Target, a FabA-like domain protein from Prevotellaceae: MKLESNFYSIMAYDERPEGAVVRLKLNGEHEIYRAHFPGQPVTPGVCMVQMLTELVEKRLERKLLLRGAKNIKFLSLLTPENEPMFSFGYKTNLGENGVRQYTVKADISDENQTYAKLSLIYE

Starting design, a 71-residue minibinder: SPLEGLEEPLPVKAGDELKVLVLTAKGNLNLVPPEKMEKFLKRKIKEGKDKKKYKRMYKYFKKMMKLAESQ

The site combines a largely nonpolar surface (target G45, V46, C47, V49, L66, A69, I72 and F74, with polar Q50), a helical stretch (target E31, I32, A35 and H36) and the target's N-terminus. Three binder strands cover the nonpolar surface, and binder P11 makes a backbone hydrogen bond with target M1. The binder's second helix lies along target M1 and the helical stretch.

All structures and binding outcomes here come from computation, not measurement. Each mutant is made from the best design so far and compared with it.

## Mutant 1: M64A

Problem: What happens when M64A shortens a side chain in the binder's second helix?

Solution: M64A is predicted to weaken binding. Methionine reaches target M1, E31 and I32, whereas alanine only grazes M1. Binder Y60 gains contact with target I32, but apparently cannot make up for the lost packing.

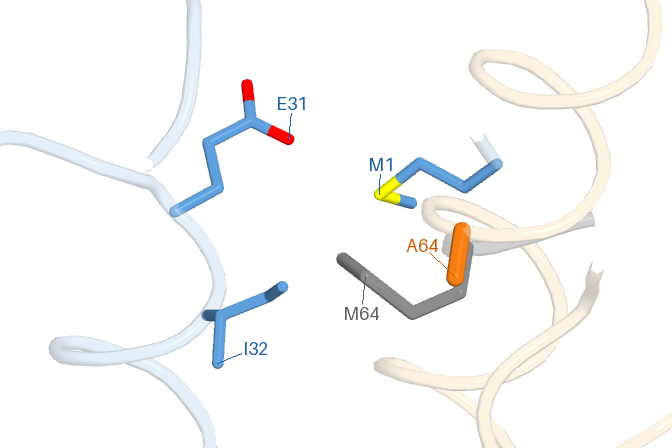
M64A with target M1, E31 and I32; close-ups show the old side chain gray, the new one orange and target residues blue. Only one of the repeated predictions is pictured each time, with dashes for its possible hydrogen bonds; the discussion ignores those that don't recur across predictions.

## Mutant 2: V12S

Problem: How does V12S, in the first strand, affect binding?

Solution: With V12S, predicted affinity decreases sharply. Valine rests against target Q50; serine hydrogen-bonds to it instead, and binder M64 loses contact with target E31. The new bond probably does not repay the loss of nonpolar contact and of valine's preference for strands.

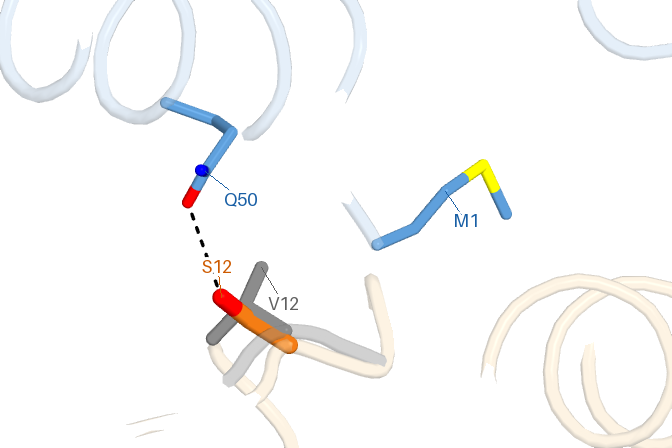
V12S with target M1 and Q50.

## Mutant 3: L23I

Problem: Does side-chain branching matter when L23I enters the second strand?

Solution: L23I leaves predicted binding about the same. Isoleucine keeps leucine's contacts with target G45 and F74 and adds V46, so this patch seems to accept either shape. The mutation is not kept.

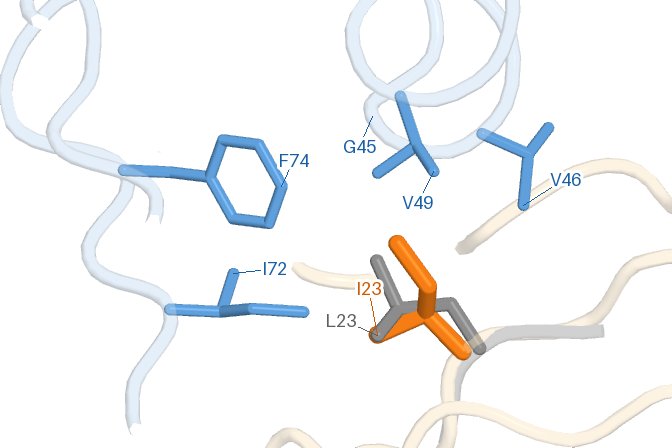
L23I with target G45, V46 and F74.

## Mutant 4: L18Y and G27A

Problem: What comes of pairing L18Y in the second strand with G27A in the third?

Solution: Together, L18Y and G27A are predicted to impair binding severely. Position 18 only brushes target M1 with either side chain. Alanine meets target I72 more fully than glycine does, while binder M64 loses target E31. These small changes do not explain the drop, and neither mutation is tested alone.

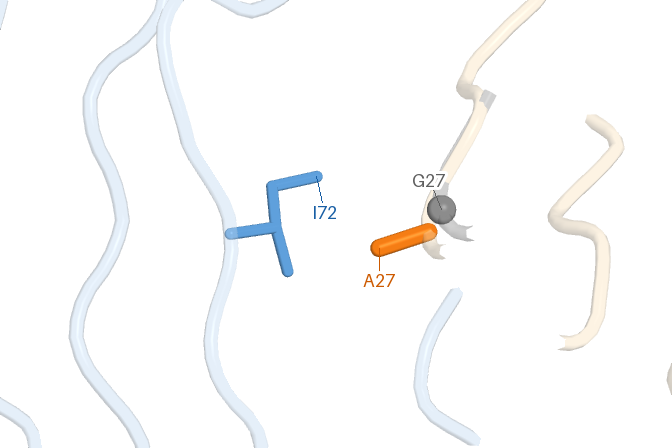
G27A with target I72.

## Mutant 5: L29Q

Problem: How does the third strand respond to the amide introduced by L29Q?

Solution: L29Q is expected to be a much weaker binder. Leucine nestles among target V49, L66, A69 and I72, and the mutant cannot be placed reliably on the target. Burying an amide among these nonpolar side chains would likely strip it of water without supplying hydrogen-bond partners.

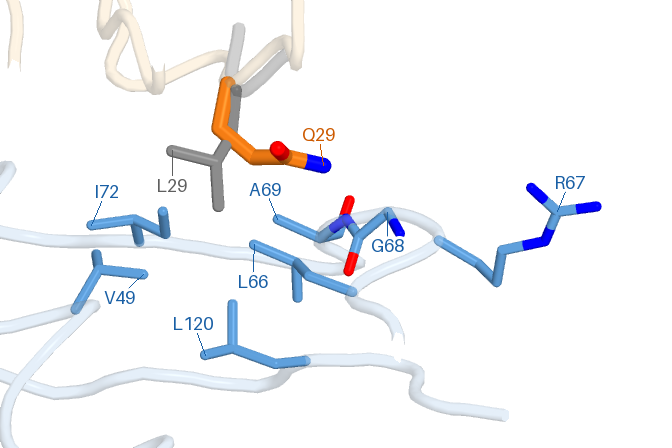
L29Q with target V49, L66, A69 and I72.

## Mutant 6: K63E

Problem: What does the charge reversal K63E do in the second helix?

Solution: K63E underperforms in silico. Lysine forms a salt bridge with target E31, whereas glutamate sets a second negative charge beside it. Repulsion is the likely cost.

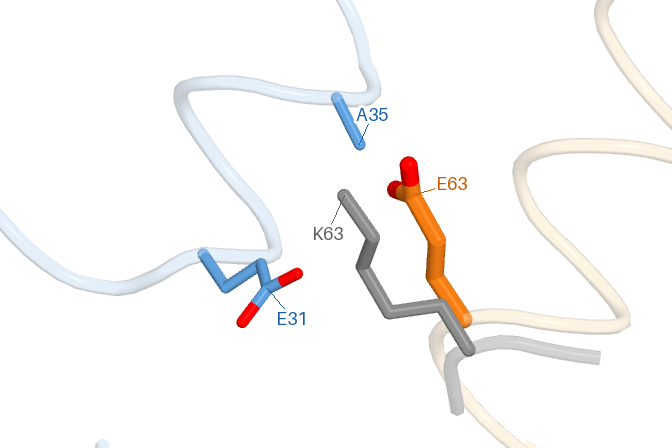
K63E with target E31 and A35.

## Mutant 7: V12F and Y60F

Problem: How do two phenylalanines, V12F in the first strand and Y60F in the second helix, fare?

Solution: V12F with Y60F is predicted to weaken binding greatly. Binder F12 reaches beyond target Q50 to T53 and L66, and position 60 moves from target A35 to I32. The binder shifts, its M64 losing target E31 and its Q71 losing target M1. The larger ring at 12 may push it out of place, though the two effects cannot be separated.

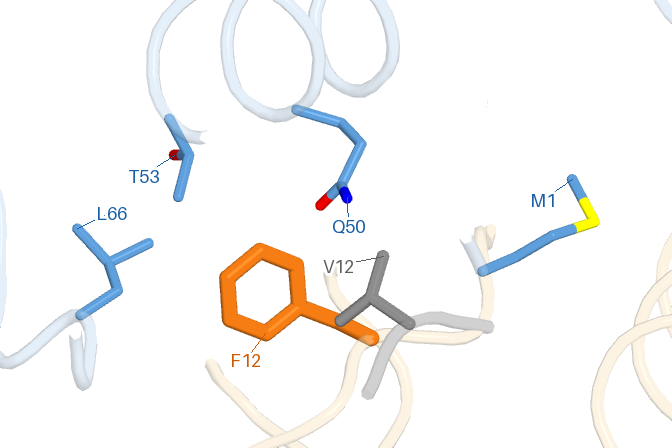
V12F with target Q50, T53 and L66.

## Mutant 8: K63N

Problem: What if K63N makes position 63 neutral?

Solution: Predicted affinity hardly changes with K63N. The salt bridge to target E31 disappears, and asparagine makes no lasting target contact. This suggests that the bridge is worth little, as is common near solvent, and that K63E suffers mainly from repulsion. The design retains K63.

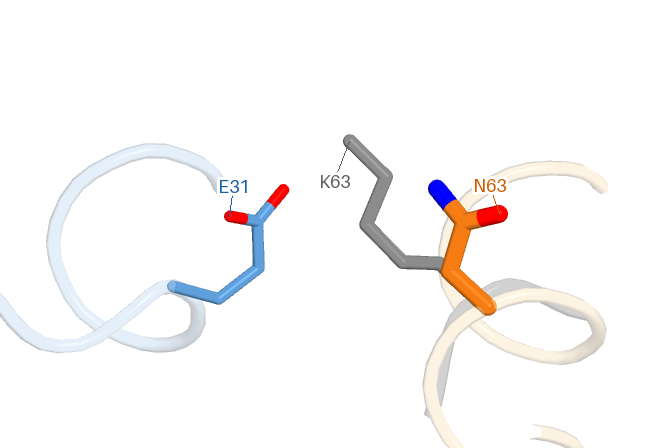
K63N with target E31.

## Mutant 9: A14L

Problem: What follows when A14L enlarges a side chain in the first strand?

Solution: A14L underperforms by a wide margin in silico. Alanine scarcely reaches target L65, while leucine lies against it. The contacts do not explain the loss, which shows that added nonpolar contact is no guarantee of a better prediction.

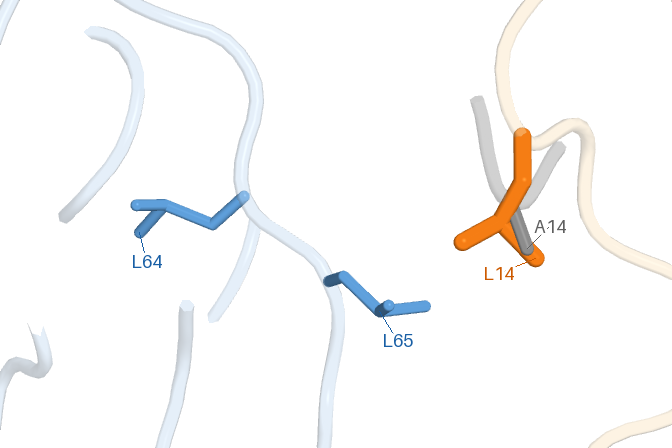
A14L with target L64 and L65.

## Mutant 10: P2D and L31A

Problem: What is the effect of P2D near the binder's N-terminus together with L31A in the third strand?

Solution: P2D with L31A is predicted to impair binding. Position 2 has no consistent target contact before or after, and alanine gives up L31's light contact with target L65 and L66. That loss may matter, but P2D could also contribute.

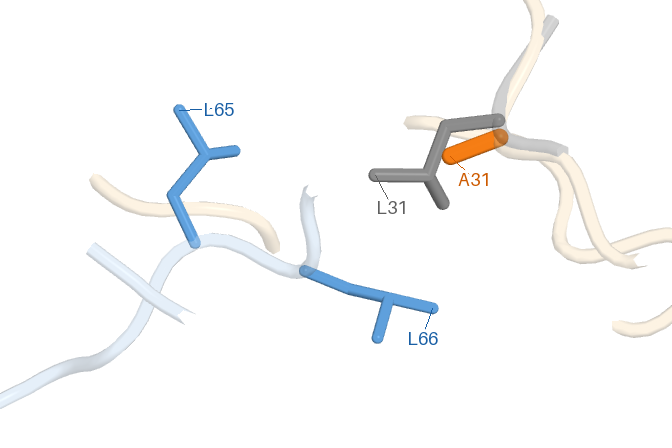
L31A with target L65 and L66.

## Mutant 11: L29F

Problem: L29F keeps position 29 nonpolar but makes it aromatic. What results?

Solution: Predicted affinity decreases steeply with L29F. Where leucine fits among target V49, L66, A69 and I72, phenylalanine yields no dependable bound arrangement. Taken with L29Q, this suggests that the pocket selects for size and shape as well as nonpolar character.

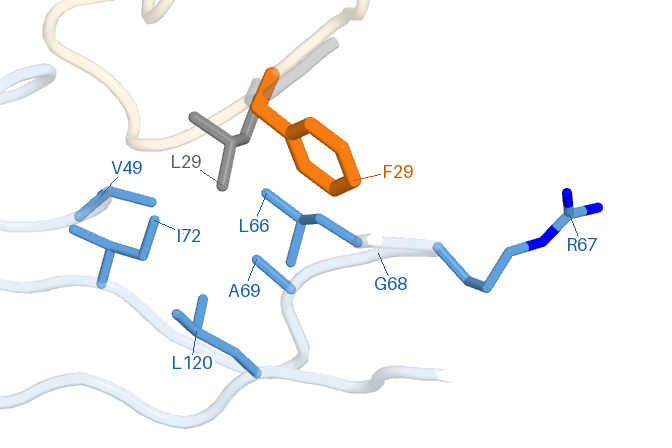
L29F with target V49, L66, A69 and I72.

## Mutant 12: L21K and L23R

Problem: What happens when L21K and L23R put positive charges on the second strand?

Solution: The L21K and L23R mutant is expected to be a far weaker binder. Binder L21 covers target V46 and V49, and binder L23 covers target G45 and F74; with both replaced, the binder's placement becomes uncertain. Burying charge on this nonpolar surface is probably costly, though each mutation's share is unknown.

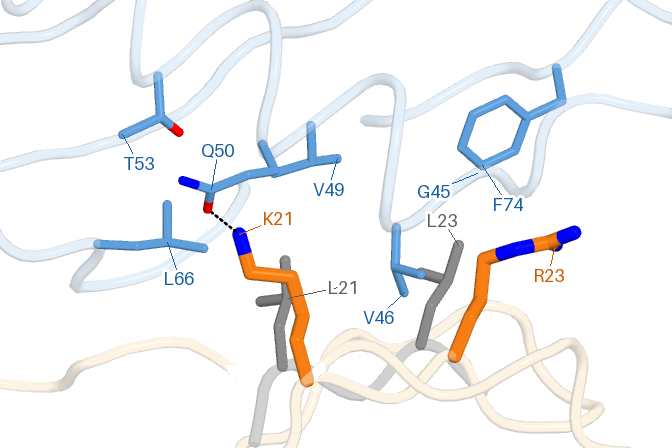
L21K and L23R with target G45, V46, V49 and F74.

## Mutant 13: E8Y

Problem: How does E8Y, an aromatic ring in the first strand, change things?

Solution: E8Y performs about as well in silico as the best design so far and is not kept. Tyrosine loses glutamate's hydrogen bond to target H36 but still touches that residue and adds target A35. Binder Y60 also gains target I32. The gains and the loss may cancel.

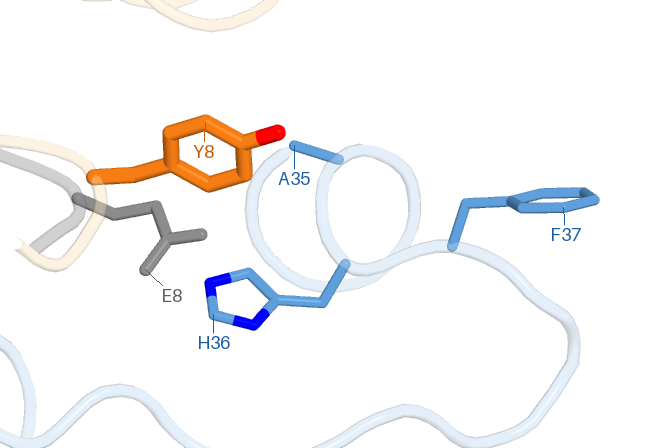
E8Y with target A35, H36 and F37.

## Mutant 14: V12T and L67Y

Problem: What do V12T in the first strand and L67Y in the second helix do together?

Solution: V12T with L67Y is predicted to weaken binding. Threonine replaces valine's packing against target Q50 with hydrogen bonds to Q50 and the target M1 backbone. Tyrosine, like leucine, contacts target M1. Binder Y60 gains target I32, and binder M64 loses target E31. As with V12S, polarity at 12 may be a poor trade, but L67Y could share the blame.

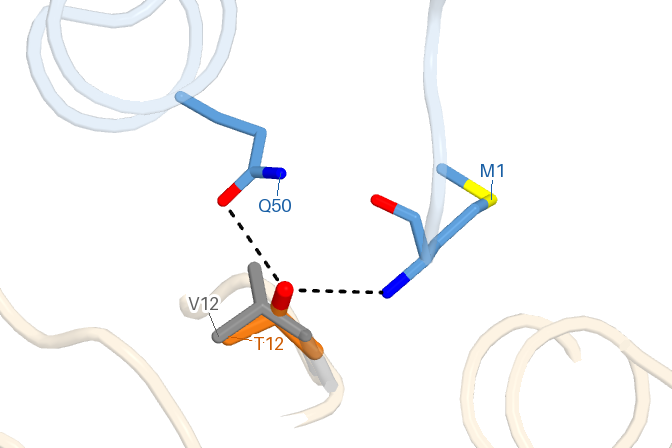
V12T with target M1 and Q50.

## Mutant 15: E8S

Problem: What if E8S makes position 8 small and uncharged?

Solution: E8S is predicted to improve binding. Like glutamate, serine touches and hydrogen-bonds to target H36, and it also meets target P44. The shorter side chain may fit this corner more closely. E8S is carried forward in the best design so far.

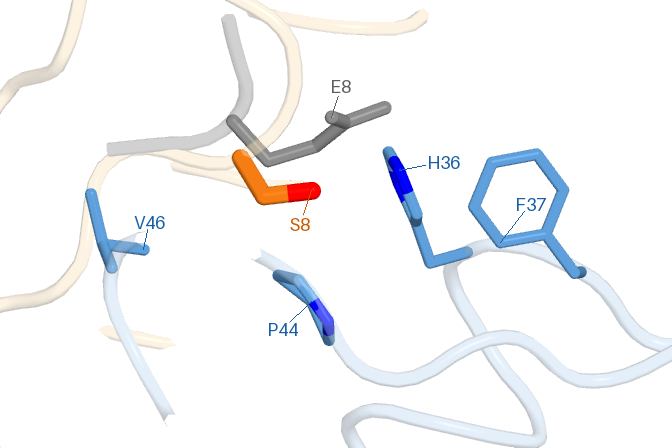
E8S with target H36, F37, P44 and V46.

## Mutant 16: S8E and Y60F

Problem: How does the design fare when S8E restores glutamate and Y60F removes a hydroxyl?

Solution: With S8E and Y60F, predicted affinity decreases. Position 8 loses target P44, and position 60 trades target H36 for I32 while keeping A35. Binder E7 gains a hydrogen bond to the target G45 backbone, and binder L10 loses target M1. Undoing E8S could account for the drop, so Y60F's own effect stays unclear.

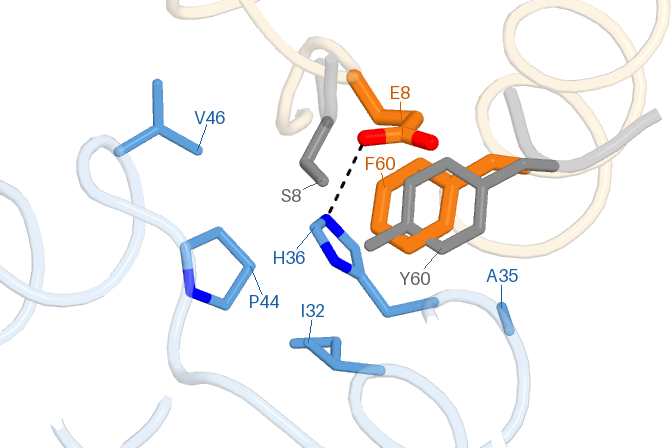
S8E and Y60F with target I32, A35, H36 and P44.

## Mutant 17: L67K

Problem: What does a positive charge from L67K do in the second helix?

Solution: L67K is predicted to impair binding greatly. In the best design so far, leucine lies against target M1 and E31; lysine exchanges that packing for a salt bridge to E31. Binder Y60 and Q71 gain packing against target I32 and K2, respectively. Nonpolar cover for target M1 seems worth more than these additions.

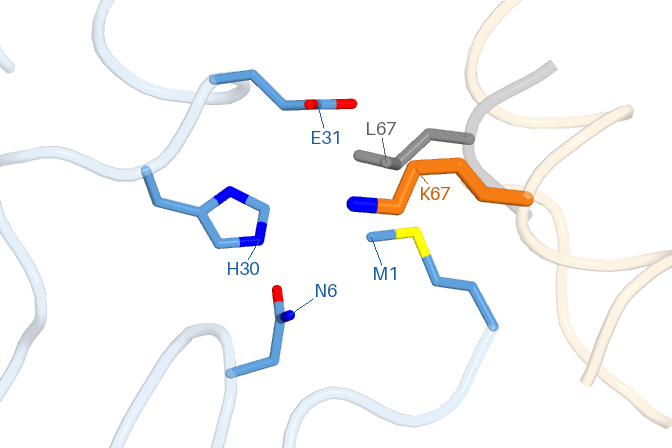
L67K with target M1, N6, H30 and E31.

## Mutant 18: P9L and K13Q

Problem: What comes of P9L and K13Q, both in the first strand?

Solution: P9L with K13Q is predicted to strengthen binding. Leucine brushes target V46 where proline has no stable contact, and position 13 still only grazes target M1. Binder S8 leaves target H36 and P44 for V46, losing its hydrogen bond, and binder L10 gains target L3. The benefit may come from the strand settling differently, and neither mutation can be credited alone. Both are carried forward.

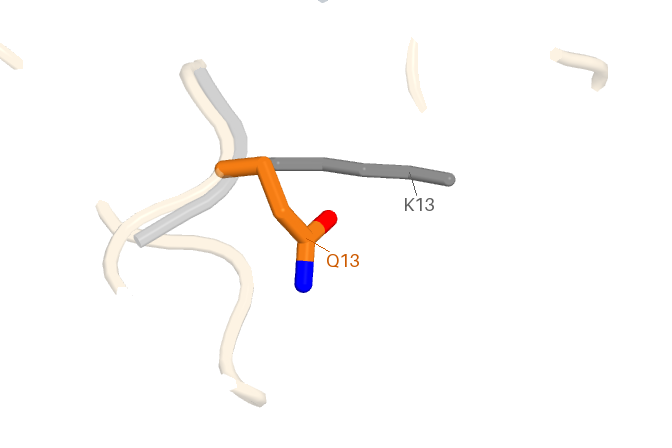
K13Q, with no target residue near enough to be drawn.

## Mutant 19: L31N

Problem: How does the polar substitution L31N in the third strand affect binding?

Solution: L31N is expected to be a much weaker binder. Leucine only skims target L65 and L66, yet with asparagine no reliable complex emerges. Such light contacts hardly explain this; leucine may also support the binder's own fold, which would be consistent with the mutant containing L31A.

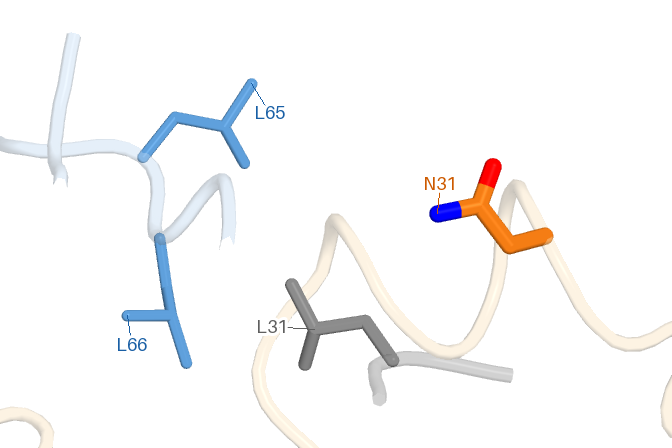
L31N laid onto the earlier design's pose, with target L65 and L66.

## The final design

The best design overall carries E8S, P9L and K13Q, and it far outperforms the starting design in silico.

Final sequence: SPLEGLESLLPVQAGDELKVLVLTAKGNLNLVPPEKMEKFLKRKIKEGKDKKKYKRMYKYFKKMMKLAESQ

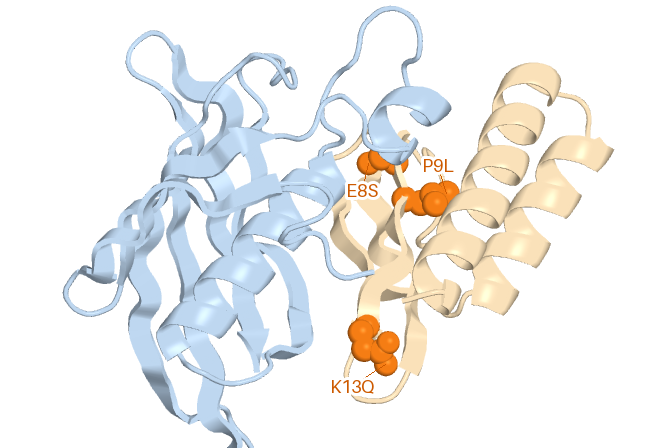
The whole final complex, with the target pale blue, the binder pale orange and side chains that differ from the start as orange spheres.

## What this target wants

The predictions favor a nonpolar strand face with closely fitted side chains. Binder L29 fills the pocket of target V49, L66, A69 and I72, while binder L21 and L23 cover the surface from target V46 to F74, with isoleucine tolerated at 23. Valine is preferred at binder 12, beside target Q50. Binder L10 and the backbone hydrogen bond from P11 also carry the modelled interface, though neither is tested by mutation.

In the binder's helix, the predictions favor sizeable nonpolar residues, M64 and L67, over target M1. Position 63 can be lysine or neutral asparagine, but should avoid negative charge next to target E31. Elsewhere on the binder, they favor a small serine at 8, L9 and Q13 as a pair, alanine at 14 and leucine at 31.

The changes to avoid, according to the predictions, are charges on the nonpolar strand face, polar residues at 29 or 31, extra bulk at 14 or 29, and giving up nonpolar packing for a hydrogen bond at 12 or a salt bridge at 67.